Designing an antibody Fv against the CBM21 domain of protein phosphatase 1 regulatory subunit 3A

The target is the CBM21 domain of rabbit protein phosphatase 1 regulatory subunit 3A: QLQVQKAMLESTEYVPGSTSMKGIIRVLNISFEKLVYVRMSLDDWQTHYDILAEYVPNSCDGETDQFSFKISLVPPYQKDGSKVEFCIRYETSVGTFWSNNNGTNYTLV

The starting Fv, numbered sequentially along each chain, is: VH: QITLKESGPTLVKPTQTLTLTCTFSGFSLTTKFLAVSWIRQPPGKALEWLALIWSSDTINNNPSLKSRLTVTKDTSKNQVVLTMTNMDPVDTATYYCARLDDNKGFDYWGQGTLVTVSS VL: DIQMTQSPSSLSTSVGDRVTITCRASQGIRNFLAWYQQKPGKAPKLLIYEATSLQSGVASRFSGSGSGTDFTFTISSLQPEDVATYFCQQMYSRVITFGQGTKLEIK

Folding the sequences together gives this model.
Amino acid sequence: QLQVQKAMLESTEYVPGSTSMKGIIRVLNISFEKLVYVRMSLDDWQTHYDILAEYVPNSCDGETDQFSFKISLVPPYQKDGSKVEFCIRYETSVGTFWSNNNGTNYTLV
Amino acid sequence: QITLKESGPTLVKPTQTLTLTCTFSGFSLTTKFLAVSWIRQPPGKALEWLALIWSSDTINNNPSLKSRLTVTKDTSKNQVVLTMTNMDPVDTATYYCARLDDNKGFDYWGQGTLVTVSS
Amino acid sequence: DIQMTQSPSSLSTSVGDRVTITCRASQGIRNFLAWYQQKPGKAPKLLIYEATSLQSGVASRFSGSGSGTDFTFTISSLQPEDVATYFCQQMYSRVITFGQGTKLEIK
């Protein structure tokens, strides 16, 4: 999947009682500048938000790099019980690549 | 048509903060995958990369100097500013700004400005 | 950090000679390597990018080859205006590094 989509969700962490979810994205090292966005929707893709992920220092293994992101789960969202869907947009000088969960969006429930 | 020019003080005292401005023309730092970078060269020595800022506002720093460096940009003025704290005589060098085109390299350079750090 | 080691450190040769300069990376960098020319008192000039690609406006006597860890820069027939110091540079990692340079002189 990583070789095809050039990026993938590697892990997520949600701490009980936390107002946020954190995630780690792994990307192929195919360019020097790497722009990694999480595109998310709370309303069945009627609207969306893009969150810029940040490079994880010292994460380069030569072939891949890691980026981290954080999604804020504000009280109105928590009260609605809204479904959070997201995908990854990996922008490089050699192309823009989208990563999903095997054809479907990643989901936070 | 593409030009870059460094401006700022040429003499600073030890412990002072250096501020250099790169003013460029012929391109805009709104084009994706372009950056303006600071690179220095001590007299007679190798080039040392300092820091850069991308059109995306992403910043990359030389980790050996990261605590001393700040890079900012003003896209409307076509300027990138380097701030380097706690200057020392070993920081005496010619300071260049250069445009980075992703994966190609530094395709346009300023003429450089010699900064001497001495008491 | 990826260390870039150039060889030789200096070279003196004649007009018309073939010049070869090598650059070795401390780890594989695929083809993310550039070559620069720097004349005394001047800023560097990009000659070769992606190890082998000639920058626009650069004379065809300059060329580059290699991938991975071992790279070669060649001037096929040295001209008087080629007196300069030549640098390799990688940007495979997030930390850009340059070689120490090779000073080229004409005998």
């Amino acid at each position: 999947q990583l070789q095809v989509q050039k990026a993938m969700l590697e892990s997520t962490e949600y701490v009980p009682g936390s107002t946020s979810m954190k995630g780690i994205i792994r990307v192929l090292n195919i360019s020097f500048e790497k722009l990694v966005y999480v595109r998310m929707s709370l309303d069945d893709w009627q609207t969306h938000y893009d969150i810029l992920a940040e490079y994880v220092p010292n994460s380069c293994d030569g072939e891949t790099d890691q980026f981290s992101f954080k999604i804020s789960l504000v009280p109105p969202y928590q009260k609605d019980g809204s479904k959070v869907e997201f995908c990854i947009r990996y922008e490089t000088s050699v192309g823009t690549f989208w990563s999903n969960n095997n054809g479907t969006n990643y989901t936070l429930v | 048509q593409i030009t870059l020019k460094e401006s700022g003080p040429t003499l600073v005292k030890p412990t002072q903060t250096l501020t250099l401005t790169c003013t460029f023309s012929g391109f805009s730092l709104t084009t994706k995958f372009l950056a303006v970078s600071w690179i220095r060269q001590p007299p007679g020595k190798a080039l040392e990369w300092l820091a850069l800022i991308w059109s995306s506002d992403t910043i990359n720093n030389n980790p050996s100097l990261k605590s001393r460096l700040t890079v900012t940009k003003d896209t409307s003025k076509n300027q990138v500013v380097l701030t380097m704290t706690n200057m020392d005589p070993v920081d005496t060098a010619t300071y260049y700004c250069a445009r980075l085109d992703d994966n190609k390299g530094f395709d346009y350079w300023g003429q450089g400005t010699l900064v001497t750090v001495s008491s | 950090d990826i260390q870039m080691t150039q060889s030789p450190s200096s070279l003196s040769t004649s007009v018309g000679d073939r010049v070869t300069i090598t650059c070795r990376a401390s780890q594989g960098i695929r083809n993310f390597l550039a070559w620069y020319q720097q004349k005394p008192g001047k800023a560097p000039k990009l000659l070769i990018y992606e190890a082998t690609s000639l920058q626009s406006g650069v004379a065809s006597r300059f060329s580059g080859s290699g991938s991975g860890t071992d790279f070669t820069f060649t001037i096929s027939s040295l001209q008087p205006e080629d007196v300069a110091t030549y640098f390799c540079q990688q940007m495979y990692s997030r930390v850009i590094t340059f070689g120490q340079g090779t000073k080229l002189e004409i005998k």

All structures and binding effects here are computed predictions, not measurements.

Should I expect VH lysine 32 to asparagine with VH leucine 52 to tryptophan to leave binding intact, or change it? Change it for the worse, the prediction says. Originally, VH Lys32 forms a salt bridge with target Glu91, and VH Leu52 grazes target Phe32. The mutant cannot be placed reliably, so neither mutation can be singled out, and the starting design remains the incumbent.

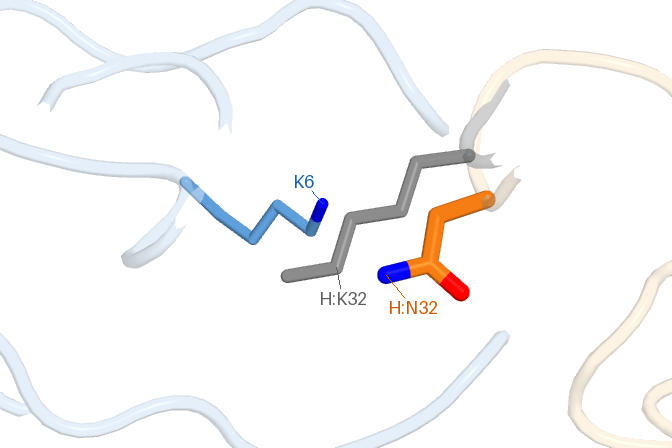
VH lysine 32 to asparagine near target Lys6, with the old binder laid onto the new pose; old side chains are gray, new ones orange and target residues blue. Dashes in these pictures mark polar contacts in a single prediction; the discussion ignores those that don't recur across predictions.

Does VL methionine 91 to glutamate with VL arginine 94 to proline hold the target more tightly? Seemingly not; the predicted grip loosens. In the incumbent, VL Met91 rests against target Phe32 and VL Arg94 against target Tyr55. The new pose is uncertain, but a charge beside a hydrophobic ring or a proline constraining the loop could each be costly.

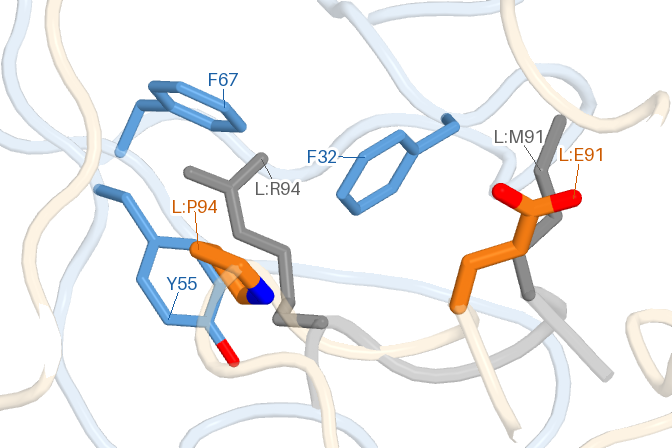
VL arginine 94 to proline and methionine 91 to glutamate, with target Phe32, Tyr55 and Phe67.

Is VH aspartate 101 to glutamate worth pursuing? Not for binding, which is predicted to be about unchanged. Neither acid keeps a steady contact with the target, which may explain the tolerance, although neighboring VH Leu100 loses its packing against target Phe32.

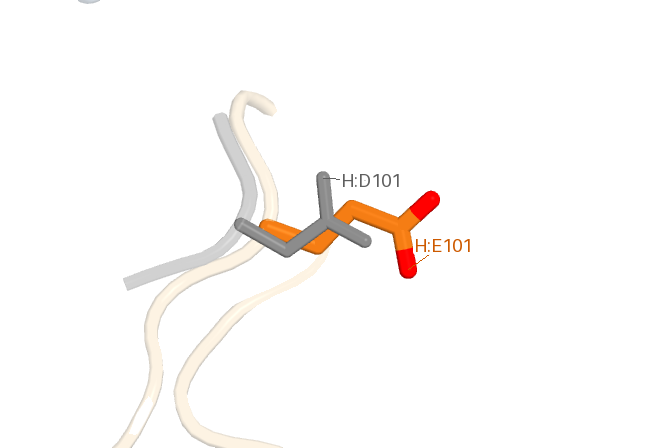
VH aspartate 101 to glutamate, with no target residue close enough to draw.

Is the design with VL methionine 91 to tryptophan, tyrosine 92 to serine and serine 93 to alanine an improvement? Yes, a predicted improvement, and it becomes the incumbent. VL Trp91 covers target Ser31 as well as Phe32, VL Ser92 gives up tyrosine's hydrogen bond to the target Gly62 backbone, and VL Ala93 settles against target Cys60. VH Leu52 and VL Arg94 also close in on target Phe32. Better burial of that ring is plausible, but no single mutation can take the credit.

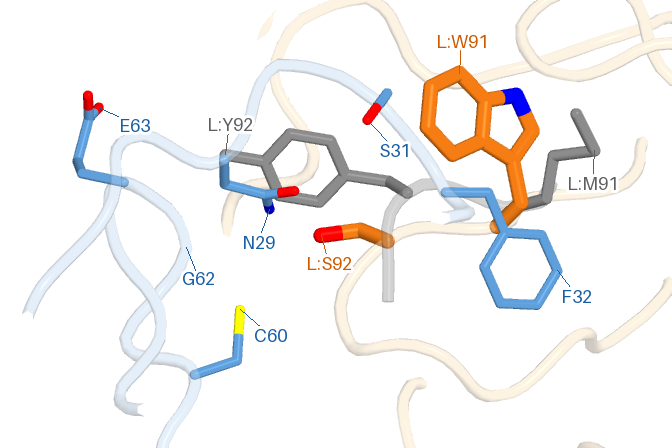
VL tyrosine 92 to serine and methionine 91 to tryptophan, with target Asn29, Ser31, Phe32, Cys60 and Gly62.

Should I expect VH serine 56 to asparagine to leave binding intact? No, expect it to worsen. Serine hydrogen-bonds to target Glu33 and lies against target Leu35, whereas asparagine only brushes them. Packing around target Phe32 also thins, suggesting that the larger side chain disturbs the fit.

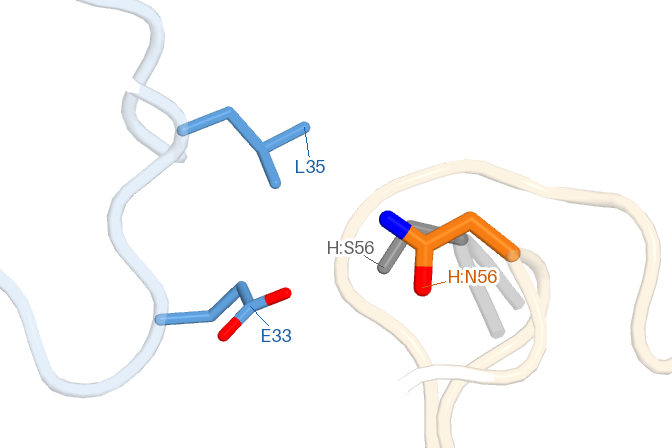
VH serine 56 to asparagine, with target Glu33 and Leu35.

Does VH asparagine 103 to tyrosine tighten the hold? Seemingly not; the modelled grip loosens slightly. Asparagine sits against target Ser31 and hydrogen-bonds to target Ser93, while tyrosine merely skims the latter. A compact amide appears to suit these small polar neighbors better.

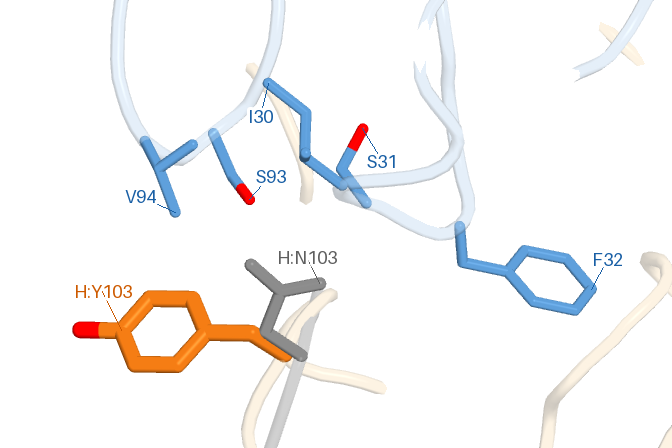
VH asparagine 103 to tyrosine, with target Ser31, Phe32 and Ser93.

Is VH threonine 58 to arginine with VL serine 92 to tyrosine and VL alanine 93 to serine worth pursuing? Not for predicted binding; it stays about level, and the incumbent stands. VH Arg58 forms a salt bridge with target Glu33, which threonine hardly reaches. VL Tyr92 hydrogen-bonds to the backbone of target Gly62 and Glu63, while VL Ser93 loses alanine's packing against target Cys60. The added polar contacts bring no evident net gain.

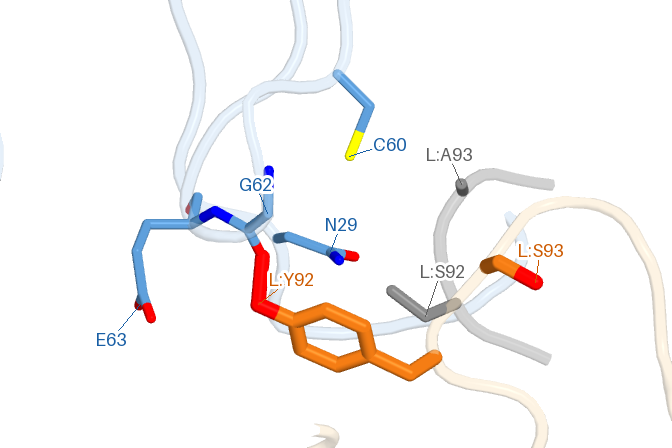
VL serine 92 to tyrosine and alanine 93 to serine, with target Asn29, Cys60, Gly62 and Glu63.

Is VH threonine 58 to arginine with only VL alanine 93 to serine an improvement over the incumbent? Yes, a slight one by prediction, and both mutations carry forward. VH Arg58 again pairs with target Glu33, although VH Ser56 loses its hydrogen bond there, and VL Ser93 keeps the contact with target Cys60. Only VL position 92 differs from the previous design, so serine seems mildly preferable to tyrosine there.

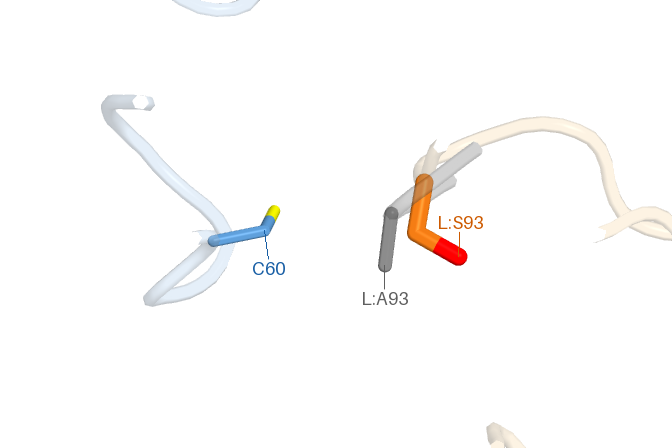
VL alanine 93 to serine, with target Cys60.

Should I expect VH asparagine 60 to arginine to leave binding intact, or change it? Change it for the better, as modelled, making this the incumbent. Asparagine scarcely meets target Phe32. Arginine lies against that residue, hydrogen-bonds to its backbone and forms a salt bridge with target Glu33. Its long stem and charged tip seem well matched to an aromatic residue beside an acid.

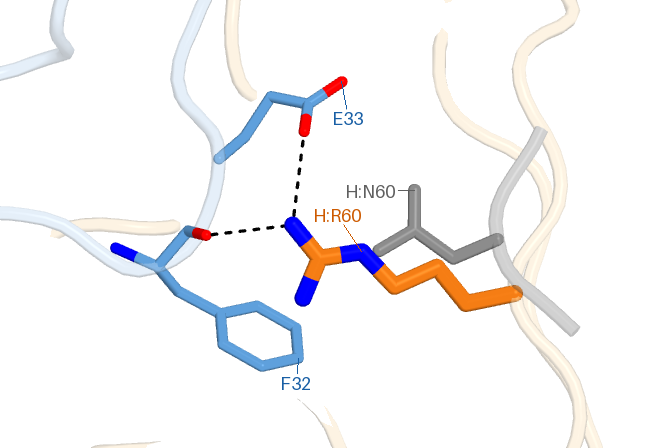
VH asparagine 60 to arginine, with target Phe32 and Glu33.

Does VH arginine 60 to tyrosine with VL arginine 94 to glutamine hold on more tightly? Seemingly not; the computed grip weakens. VH Tyr60 still meets target Phe32 but loses the backbone bond, and a neutral hydrogen bond replaces the salt bridge to target Glu33. VL Gln94 stays against target Tyr55. The lost charge pair may matter, though either mutation could contribute.

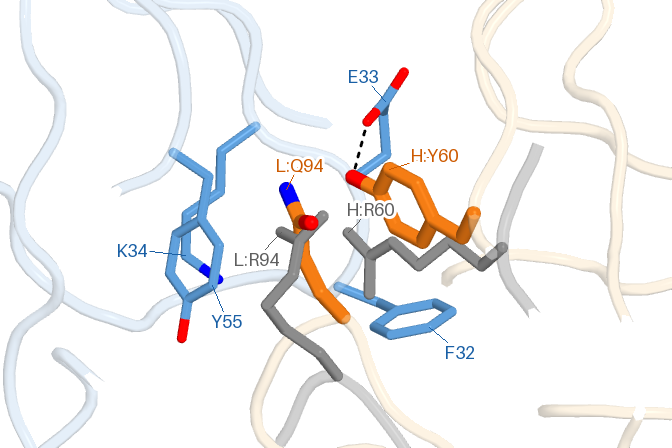
VH arginine 60 to tyrosine and VL arginine 94 to glutamine, with target Phe32, Glu33, Lys34 and Tyr55.

Is the design with VH lysine 32 to asparagine, serine 56 to tyrosine and aspartate 102 to tryptophan worth pursuing? No, it is predicted to bind far worse. In the incumbent, VH Asp102 hydrogen-bonds to target Ser93 and the backbone of target Phe32 and Glu33, VH Lys32 pairs with target Glu91, and VH Ser56 grazes target Glu33. Tryptophan probably cannot reproduce the aspartate's network, but without a trustworthy pose the cause stays open.

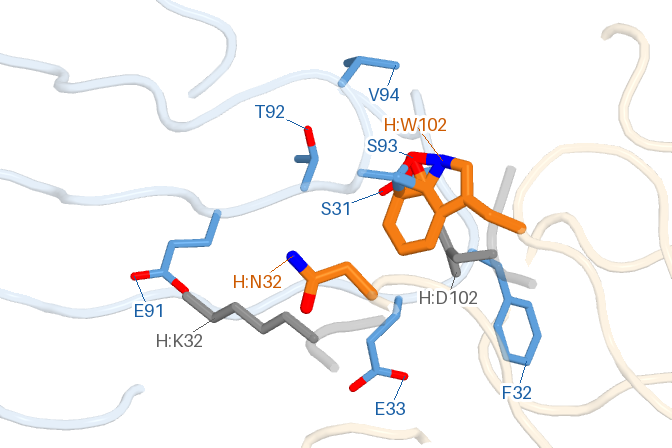
VH aspartate 102 to tryptophan and lysine 32 to asparagine, with target Phe32, Glu33, Glu91 and Ser93.

Is VH tryptophan 54 to asparagine an improvement? No, it is a predicted step backward. Tryptophan's broad ring covers target Phe32 and Glu33, whereas asparagine offers only a hydrogen bond to the latter. VH Arg58 also loses its salt bridge, so the ring may both bury surface and support its neighbors.

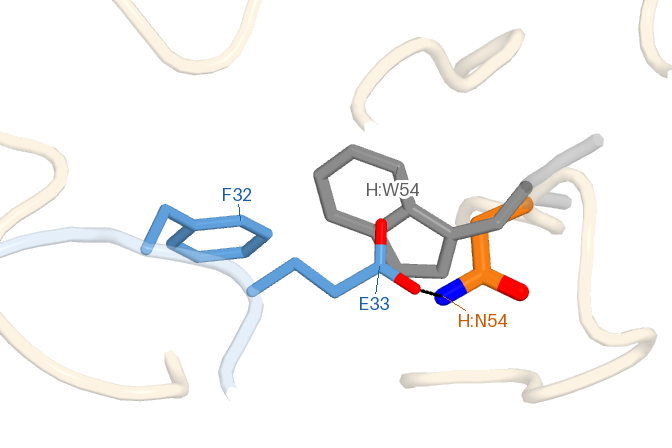
VH tryptophan 54 to asparagine, with target Phe32 and Glu33.

Should I expect VH leucine 100 to phenylalanine to change binding? Yes, expect a change for the better, giving a new incumbent. Both side chains press against target Phe32, and VH Asp102 now also reaches target Ser31. The contacts alone say little, but a larger, aromatic side chain may fit the target's ring more snugly.

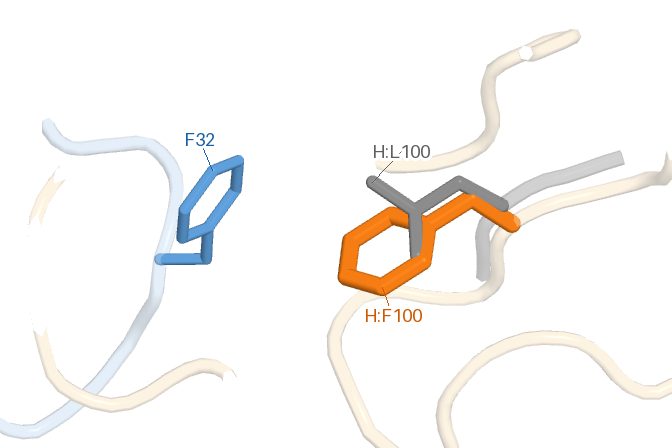
VH leucine 100 to phenylalanine, with target Phe32.

Does VH lysine 32 to proline strengthen the hold? Seemingly not; the predicted grip stays similar, and lysine is kept. Proline gives up the salt bridge to target Glu91 and makes no lasting contact. That bridge appears dispensable here, perhaps offset by new hydrogen bonds from VH Trp54 and VL Arg30.

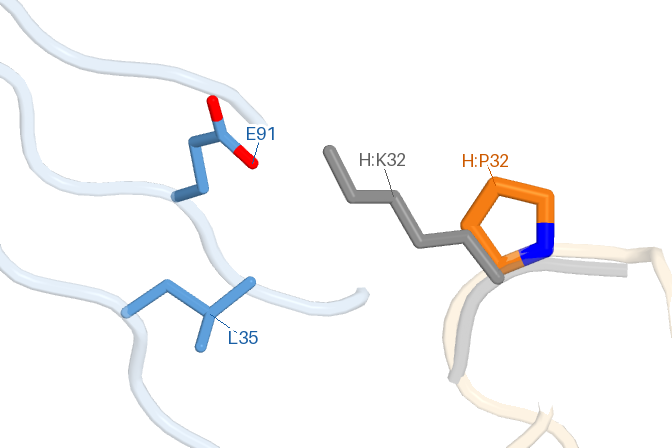
VH lysine 32 to proline, with target Leu35 and Glu91.

Is VH arginine 58 to threonine with VH phenylalanine 100 to leucine worth pursuing? No, its computed binding is far worse. VH Thr58 loses the salt bridge and only skims target Glu33 and Leu35. VH Leu100 still meets target Phe32, but VH Arg60 lets go of that residue. The large drop suggests that both reversions cost something.

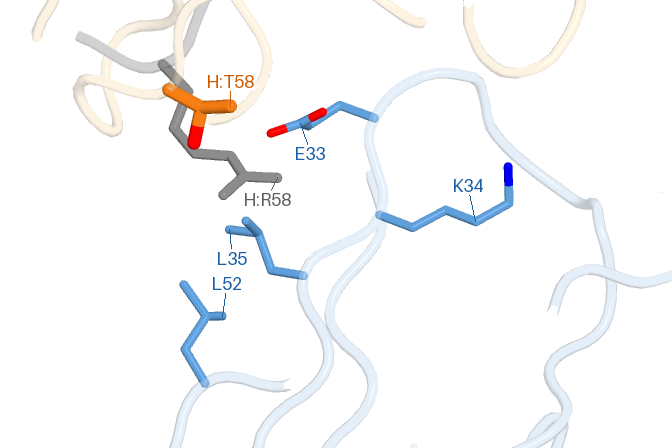
VH arginine 58 to threonine, with target Glu33, Lys34, Leu35 and Leu52.

Is VH arginine 58 to leucine with VL serine 92 to valine an improvement? No, the prediction is a step backward. VH Leu58 touches target Glu33 but cannot pair with its charge, and VH Arg60 again releases target Phe32. VL Val92 rests against target Asn29, while its backbone hydrogen bond moves from there to target Lys34. VH Arg58 may help position VH Arg60, though no design isolates this.

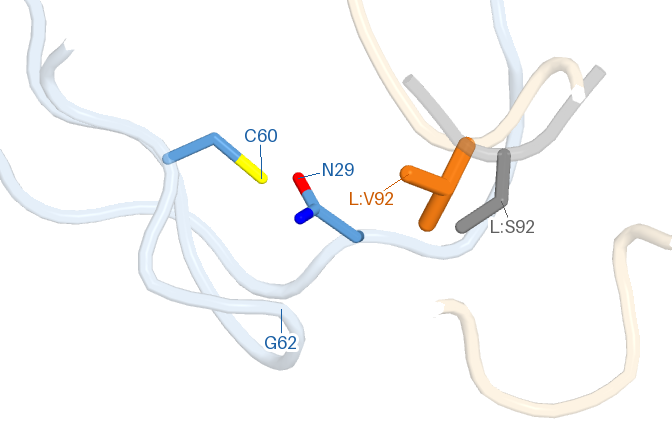
VL serine 92 to valine, with target Asn29, Cys60 and Gly62.

Should I expect VH phenylalanine 33 to threonine, VL phenylalanine 32 to tyrosine and VL serine 92 to leucine to leave binding intact? No, expect it to become far worse. In the incumbent, VH Phe33 spans target Glu33, Glu91, Thr92 and Ser93, VL Phe32 covers target Ile30 and Ser31, and the VL Ser92 backbone hydrogen-bonds to target Asn29. No dependable pose emerges, so losing the VH ring is only one possible cause.

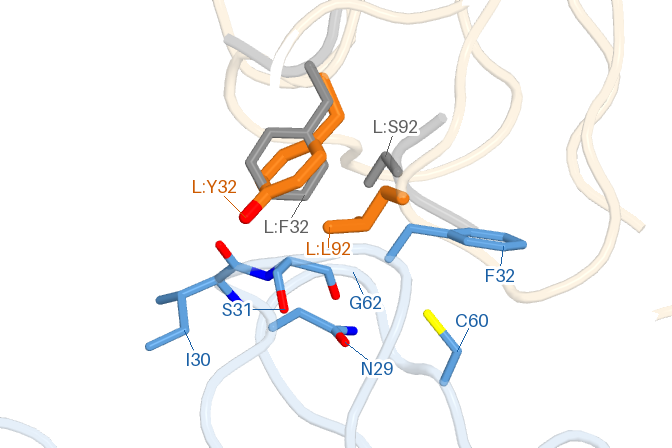
VL phenylalanine 32 to tyrosine and serine 92 to leucine, with target Asn29, Ile30, Ser31 and Cys60.

Does VL arginine 94 to isoleucine hold the target more tightly? Seemingly not; the modelled grip loosens. Both side chains lie against target Tyr55, and although VH Asp102 slips off target Ser31, other contacts form. These shifts do not clearly explain the loss.

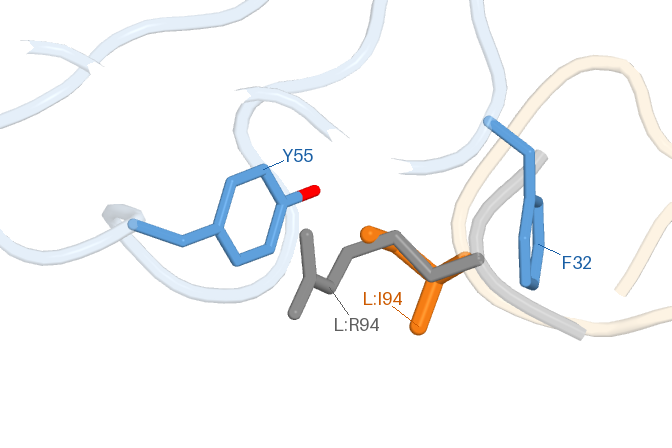
VL arginine 94 to isoleucine, with target Phe32 and Tyr55.

Is VH arginine 60 to methionine with VL tryptophan 91 to leucine worth pursuing? No, it is expected to bind worse. Both replacements still touch target Phe32, but methionine loses the bond to its backbone and the salt bridge to target Glu33. VH Asp102 also loses its bond to the target Phe32 backbone. The missing polar contacts, the missing tryptophan ring or both may be responsible.

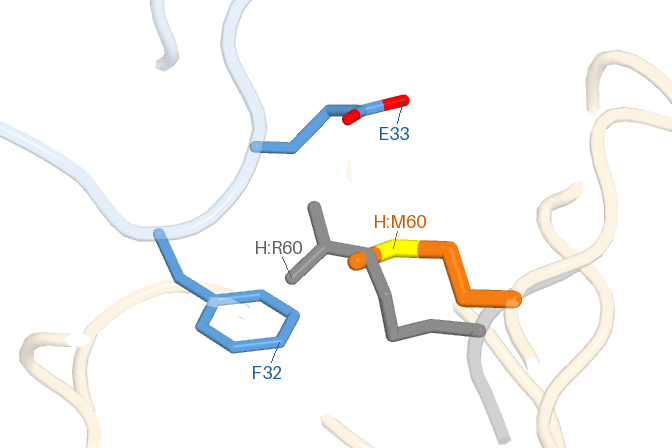
VH arginine 60 to methionine, with target Phe32 and Glu33.

The best design overall carries VH Arg58, Arg60 and Phe100 with VL Trp91 and Ser92. It is predicted to bind far better than the start, with moderate confidence in the modelled interface. Its sequence is: VH: QITLKESGPTLVKPTQTLTLTCTFSGFSLTTKFLAVSWIRQPPGKALEWLALIWSSDRIRNNPSLKSRLTVTKDTSKNQVVLTMTNMDPVDTATYYCARFDDNKGFDYWGQGTLVTVSS VL: DIQMTQSPSSLSTSVGDRVTITCRASQGIRNFLAWYQQKPGKAPKLLIYEATSLQSGVASRFSGSGSGTDFTFTISSLQPEDVATYFCQQWSSRVITFGQGTKLEIK

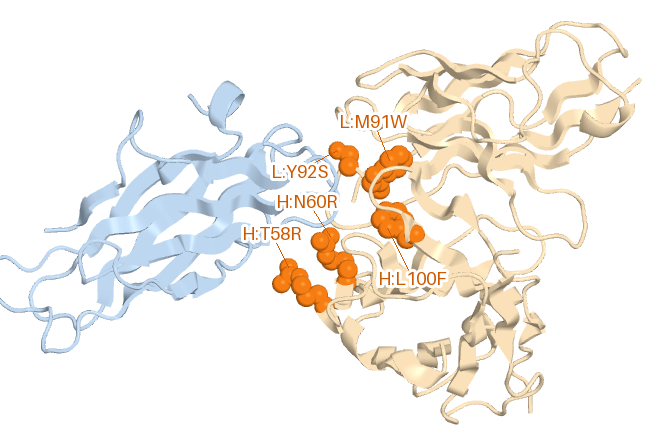
The final complex, with the target pale blue, the binder pale orange and side chains that differ from the start as orange spheres.

The predictions favor a binder that surrounds target Phe32 with large hydrophobic side chains and meets target Glu33 with positive charge. VH Trp54, VH Phe100, VL Trp91 and VL Ile96 enclose the ring, while arginines at VH positions 58 and 60 reach the acid. Single mutations give the clearest support for VH Trp54, Arg60 and Phe100. Around this core, the predictions favor compact polar residues, VH Ser56 and Asn103, and arginine over isoleucine at VL position 94. VH Asp102, bonded to the target backbone, and the ring of VH Phe33 look worth keeping, though both are changed only alongside other mutations.

The designs to avoid are those that shrink the aromatics, neutralize the VH arginines or enlarge the small polar contacts. Glutamate at VH position 101 and proline at VH position 32 are tolerated without gain, and an extra hydrogen bond is no guarantee of better predicted binding.